# Side-chain changes in a minibinder against a THUMP domain

The target is the THUMP domain of the probable tRNA sulfurtransferase from Acetivibrio thermocellus.

Target sequence: DEALKLLSKVFGIVSVSPVWKIDSDFECIKENSVKMVKDLINREGYKTFKVETKRGNKRFPMDSPEISRQLGGYILRNVPELSVDVKNPDFILYVEVREFTYIYSEII

Starting minibinder: SEALIERAAEILLERLMGQVRRVAAEQAERLKDEPDFDLEFSVKLITKGGKTYTLRVPATGRDLEPENMGALRRRARREIRAFVLAALRAEMSQ

All structures and binding outcomes here come from computational prediction, not measurement.

## The paired strand and its approach

The F37V mutant underperforms the starting design, the initial reference, in silico. Both side chains at this binder loop position touch target Trp20, but the smaller valine probably covers the indole ring less well.

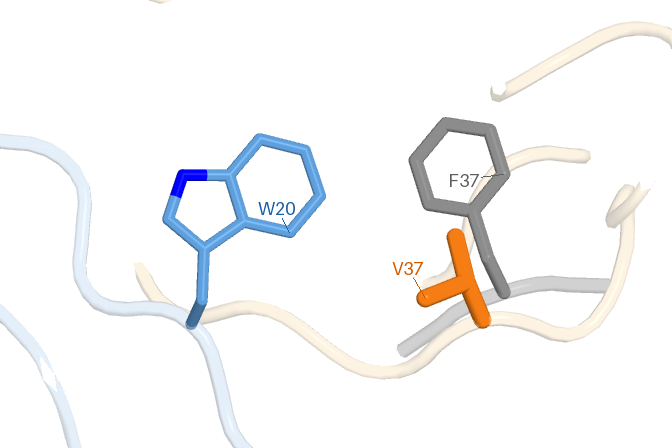
F37V beside target Trp20, with the old side chain gray, the new one orange and the target blue. These views use one predicted model apiece and draw its polar contacts as dashes; the description keeps to bonds found in a majority of the models.

E40Y, in the binder's first strand, is computed to be favorable and becomes the reference. Tyrosine keeps the backbone hydrogen bond to target Val19 and the contact with target Tyr102, and also reaches target Lys21. Its ring may cover this surface better than glutamate does.

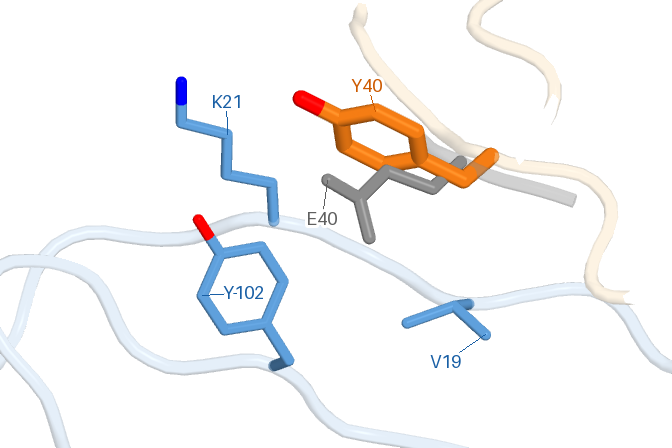
E40Y with target Val19, Lys21 and Tyr102.

The calculation disfavors L39V combined with Y40N. Binder Val39 still meets target Trp20, while Asn40 keeps its backbone bond but loses the packing against target Lys21 and Tyr102. Both side chains shrink, and either could be responsible.

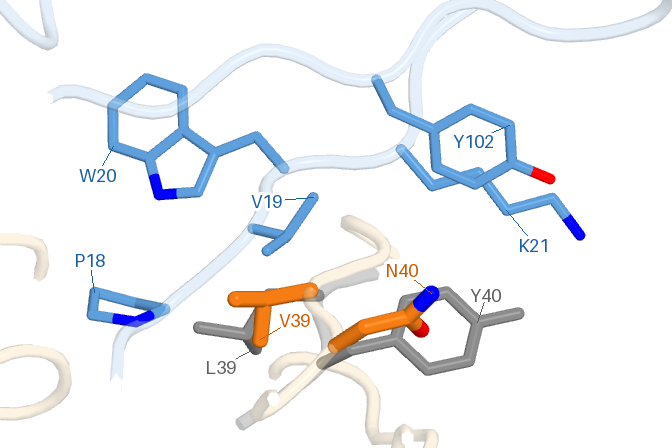
Y40N and L39V with target Pro18, Val19, Trp20, Lys21 and Tyr102.

Pairing L39V with S42F also underperforms. Binder Phe42 adds contacts with target Val19, Tyr102 and Tyr104, but binder Arg7 loses its salt bridge to target Asp1. The cost could lie in the bulky ring or in Val39, which stays against target Trp20.

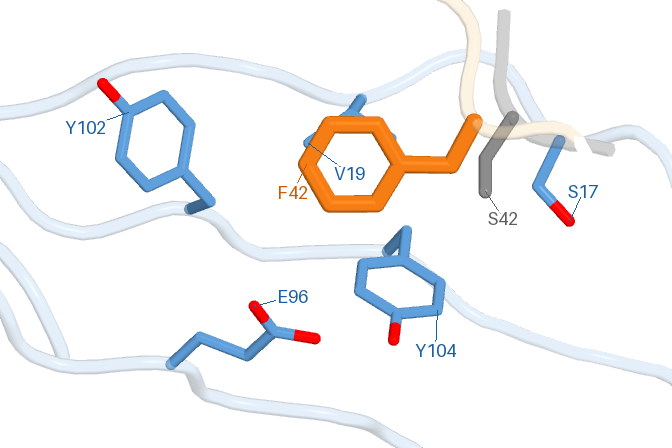
S42F with target Ser17, Val19, Glu96, Tyr102 and Tyr104.

K32P, late in the binder's first helix, leaves the prediction about the same and is not kept. Neither residue has a lasting target contact, which may explain why even a helix-breaking proline is tolerated.

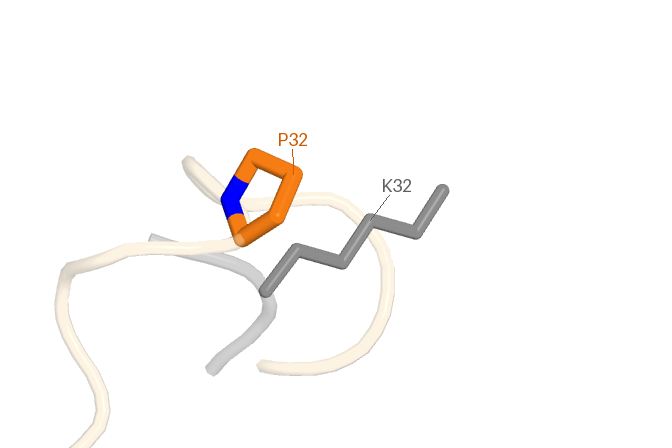
K32P, with the old binder laid onto the new pose.

## The first helix and the middle of the strand

Near the start of that helix, L4I is computed to be unfavorable. Leucine touches target Glu2, Ala3 and Leu6, whereas isoleucine, which branches closer to the backbone, misses Glu2 in this mutant.

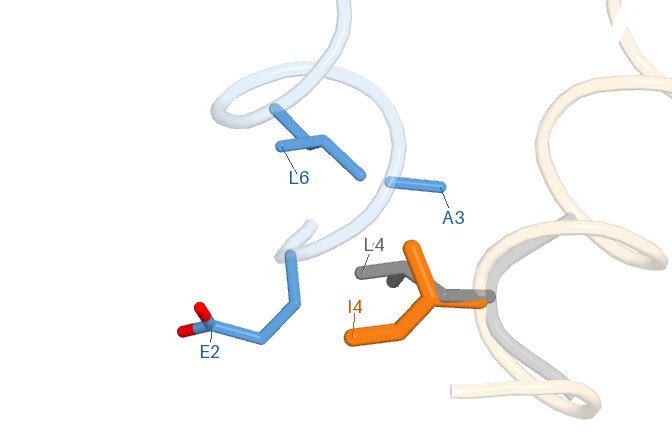
L4I with target Glu2, Ala3 and Leu6.

The strand change S42A outperforms the reference in silico and is carried forward with Tyr40. The backbone hydrogen bond to target Ser17 persists, and binder Tyr40 shifts from target Lys21 toward Val19. Alanine gains no contact of its own, so a preference for a small nonpolar group is only an inference.

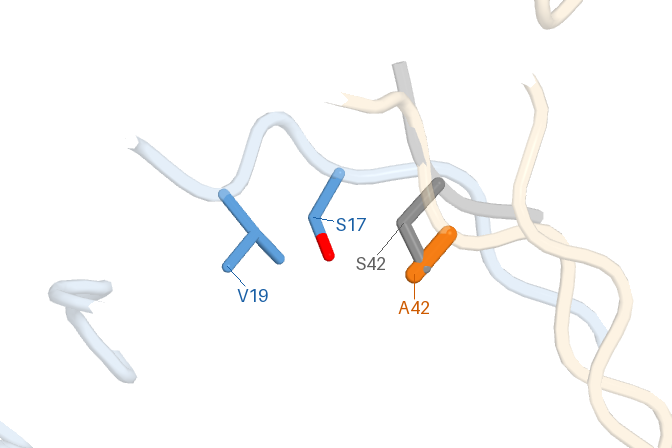
S42A with target Ser17 and Val19.

Together, the helix changes I11R and K32P are disfavored by the calculation. Binder Ile11 rests on target Ala3 and Leu4; arginine lies against target Phe11 instead, and the pose shifts. Since K32P alone was neutral earlier, placing a charge at this nonpolar contact is the likelier cause.

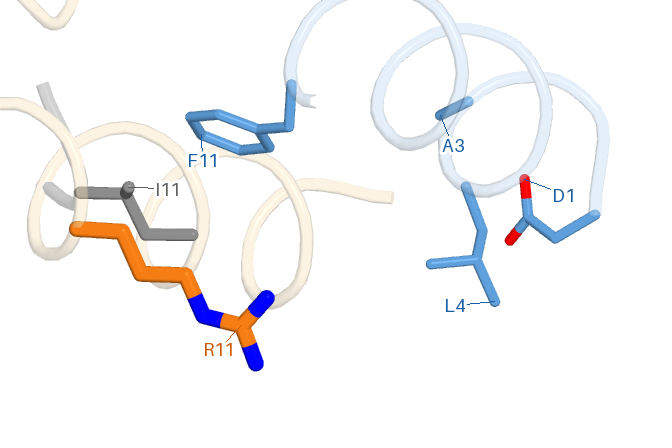
I11R with target Asp1, Ala3, Leu4 and Phe11.

The reversion Y40E is computed to be strongly unfavorable. Glutamate retains the backbone bond and the contact with target Tyr102 but gives up packing against target Val19, suggesting that the ring's coverage matters in this reference.

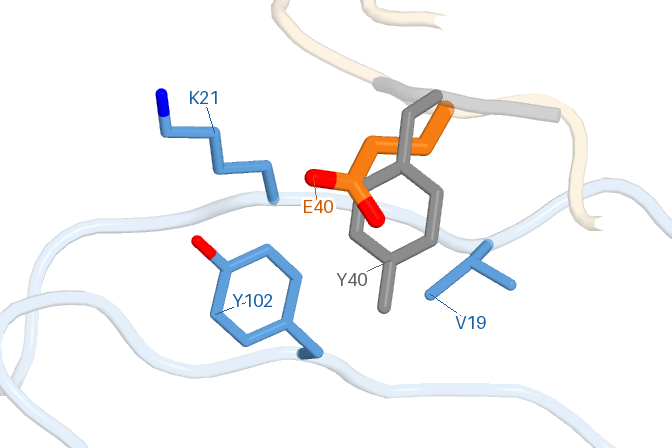
Y40E with target Val19, Lys21 and Tyr102.

The calculation favors L4I combined with L39F, and both changes join the reference. Binder Ile4 now reaches target Glu2 as well as Ala3 and Leu6. Binder Phe39 takes over the contact with target Trp20, and nearby binder Phe37 gains target Ile22. Aromatic packing is a plausible benefit, although L39F is not tested alone.

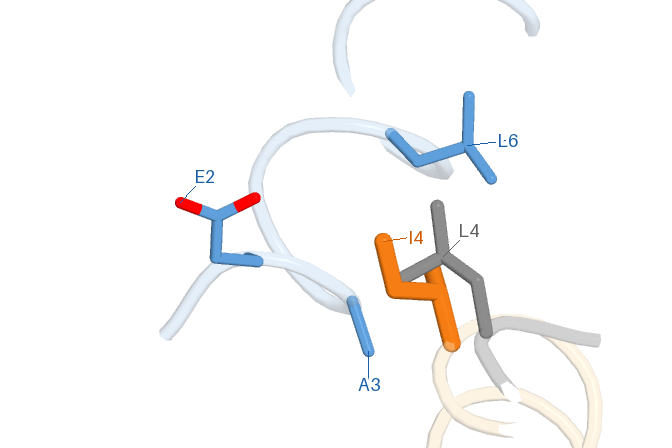
L4I with target Glu2, Ala3 and Leu6.

Repeated on this new reference, Y40E is about neutral in silico. Glutamate loses the contact with target Lys21 while holding target Tyr102 and the backbone bond. The value of binder Tyr40, which is retained, seems to depend on the surrounding sequence in a way the contacts do not clearly explain.

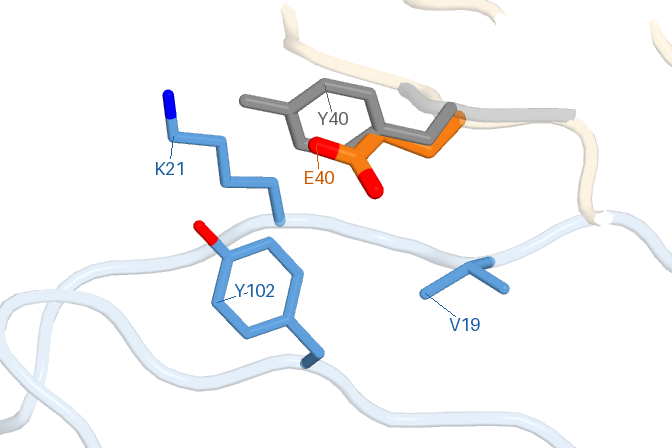
Y40E beside target Val19, Lys21 and Tyr102.

## Around target Asp1 and Lys21

R7H, in the first helix, underperforms in silico. The contact with target Ala3 survives, but the salt bridge to target Asp1 becomes a hydrogen bond. A shorter, mostly neutral histidine is probably a poorer partner for that carboxylate.

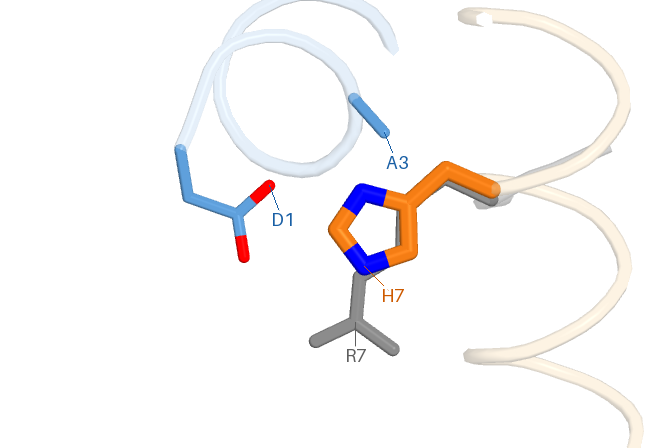
R7H with target Asp1 and Ala3.

On the current reference, I11R with K32P is strongly disfavored by the calculation. Binder Arg11 stays against target Leu4 and forms a salt bridge with target Asp1, while binder Arg7 loses its own. The new charge appears to displace an existing interaction while sacrificing a compact hydrophobic side chain.

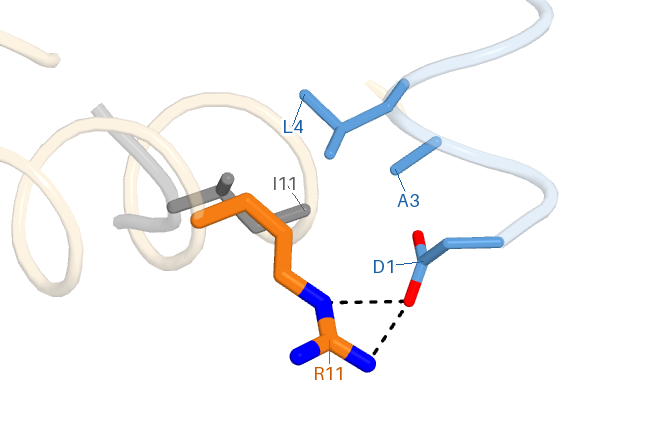
I11R with target Asp1, Ala3 and Leu4.

At the beginning of the binder's first strand, D38E is computed to be unfavorable. Aspartate lies against target Lys21 and shares a backbone hydrogen bond with it; glutamate trades these for a salt bridge. Strand pairing may be worth more here than the ion pair.

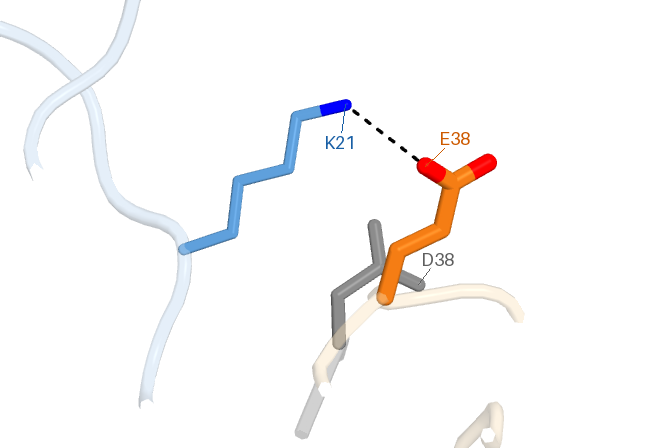
D38E with target Lys21.

The mutant carrying both K32P and D38E underperforms by a wide computed margin. Binder Glu38 makes the same trade at target Lys21, and Pro32 only grazes target Lys35. Proline may restrict how the intervening loop adjusts, but the contacts do not account for the larger penalty.

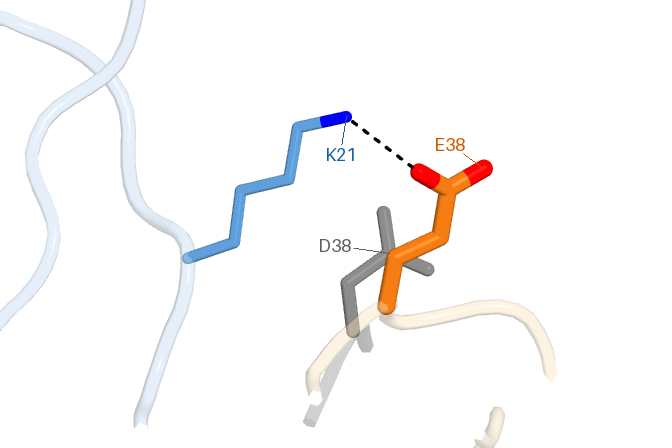
D38E in the double mutant, beside target Lys21.

## Along the face of the first helix

The calculation strongly disfavors E26Y. Binder Glu26 forms a salt bridge with target Arg43, despite sitting near the like charge of target Asp39. Tyrosine touches both and hydrogen-bonds to target Glu44, but the bridge is gone, as is the backbone bond between binder Asp38 and target Lys21. These losses probably outweigh the relief from repulsion.

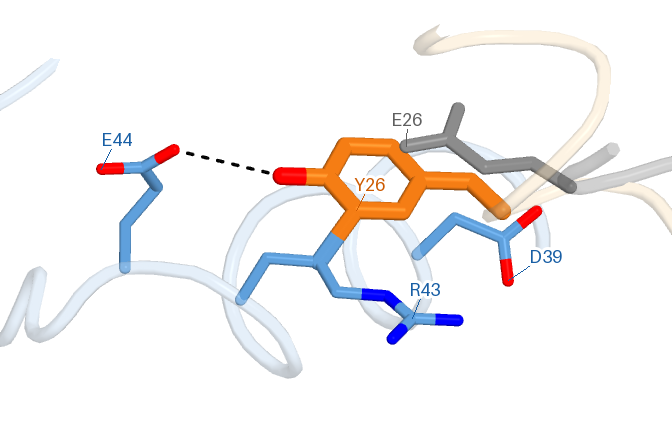
E26Y with target Asp39, Arg43 and Glu44.

The reversion I4L probably underperforms in silico. Either isomer touches target Glu2, Ala3 and Leu6, so local contacts offer no explanation. Leucine was preferred earlier, which suggests that the choice depends on the rest of the binder.

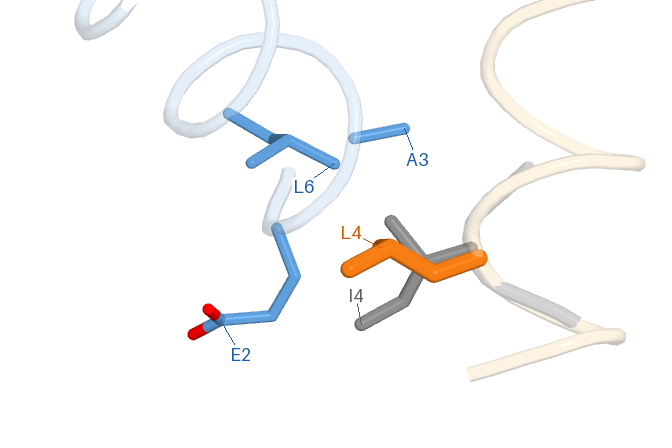
I4L with target Glu2, Ala3 and Leu6.

I4F together with the strand change K44A is computed to be about neutral, and neither is kept. Binder Phe4 meets the same target residues as isoleucine. Binder Ala44 loses the salt bridge to target Glu106 but preserves the backbone bond to target Ser15. That bridge may be dispensable, unless the changes offset each other.

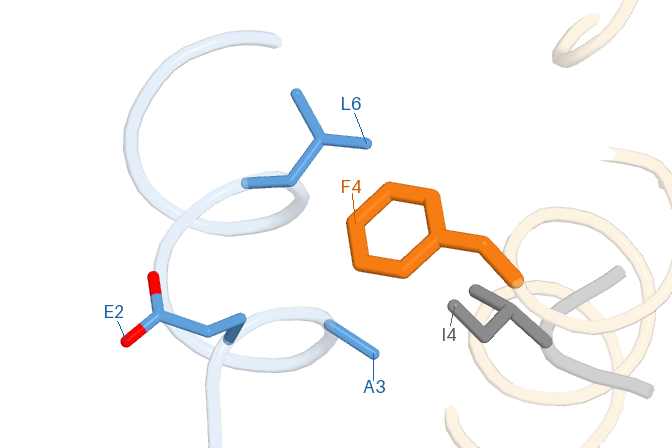
I4F with target Glu2, Ala3 and Leu6, the old binder laid onto the new pose.

R15T with R22L is probably unfavorable in the calculation. Binder Arg15 hydrogen-bonds to the backbone of target Val14 and Ile107, and binder Arg22 pairs with target Glu44. Threonine and leucine merely rest against target Val16 and Arg43, respectively. Losing either long polar side chain could be the cause.

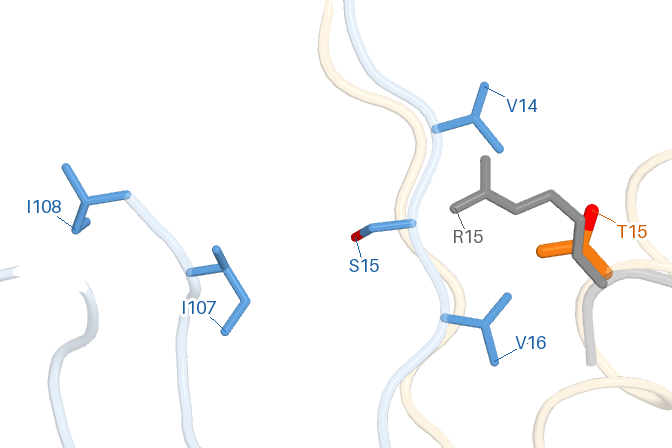
R15T with target Val14, Ser15, Val16, Ile107 and Ile108.

## The whole interface

The best design carries L4I, L39F, E40Y and S42A. It far outperforms the starting design in silico, and its interface is predicted with confidence.

Final sequence: SEAIIERAAEILLERLMGQVRRVAAEQAERLKDEPDFDFYFAVKLITKGGKTYTLRVPATGRDLEPENMGALRRRARREIRAFVLAALRAEMSQ

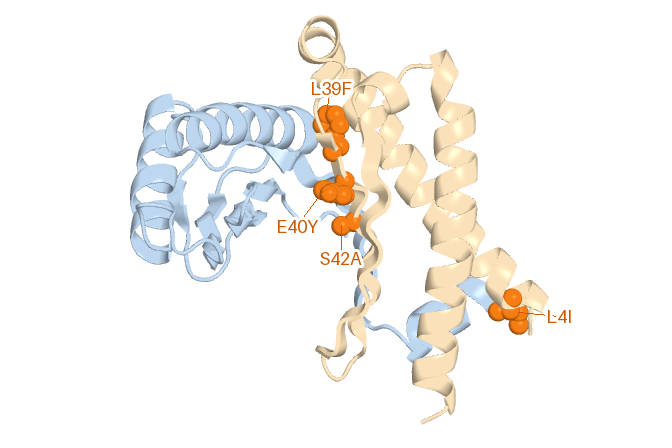
The final complex, with the target pale blue, the binder pale orange and side chains that differ from the start as orange spheres.

The predictions favor a binder strand, residues 38 to 46, whose backbone pairs with the target from Lys21 to Gly12. Around target Trp20 they favor large hydrophobic side chains, with phenylalanine at binder positions 37 and 39 in the best design. Along the strand they prefer aspartate at 38, alanine at 42 and, in some backgrounds, tyrosine at 40. Binder Leu45, Tyr53 and Leu88 gather around target Phe11 in the model, though none is varied.

On the binder's first helix, the predictions favor hydrophobic residues at 4 and 11, arginine at 7 facing target Asp1, and glutamate at 26 facing target Arg43. Keeping the arginine pair at 15 and 22 is probably also preferred. They argue against valine at 37 and possibly 39, arginine at 11, and changes that gain side-chain contacts at the expense of strand pairing or the salt bridges to target Asp1 and Arg43.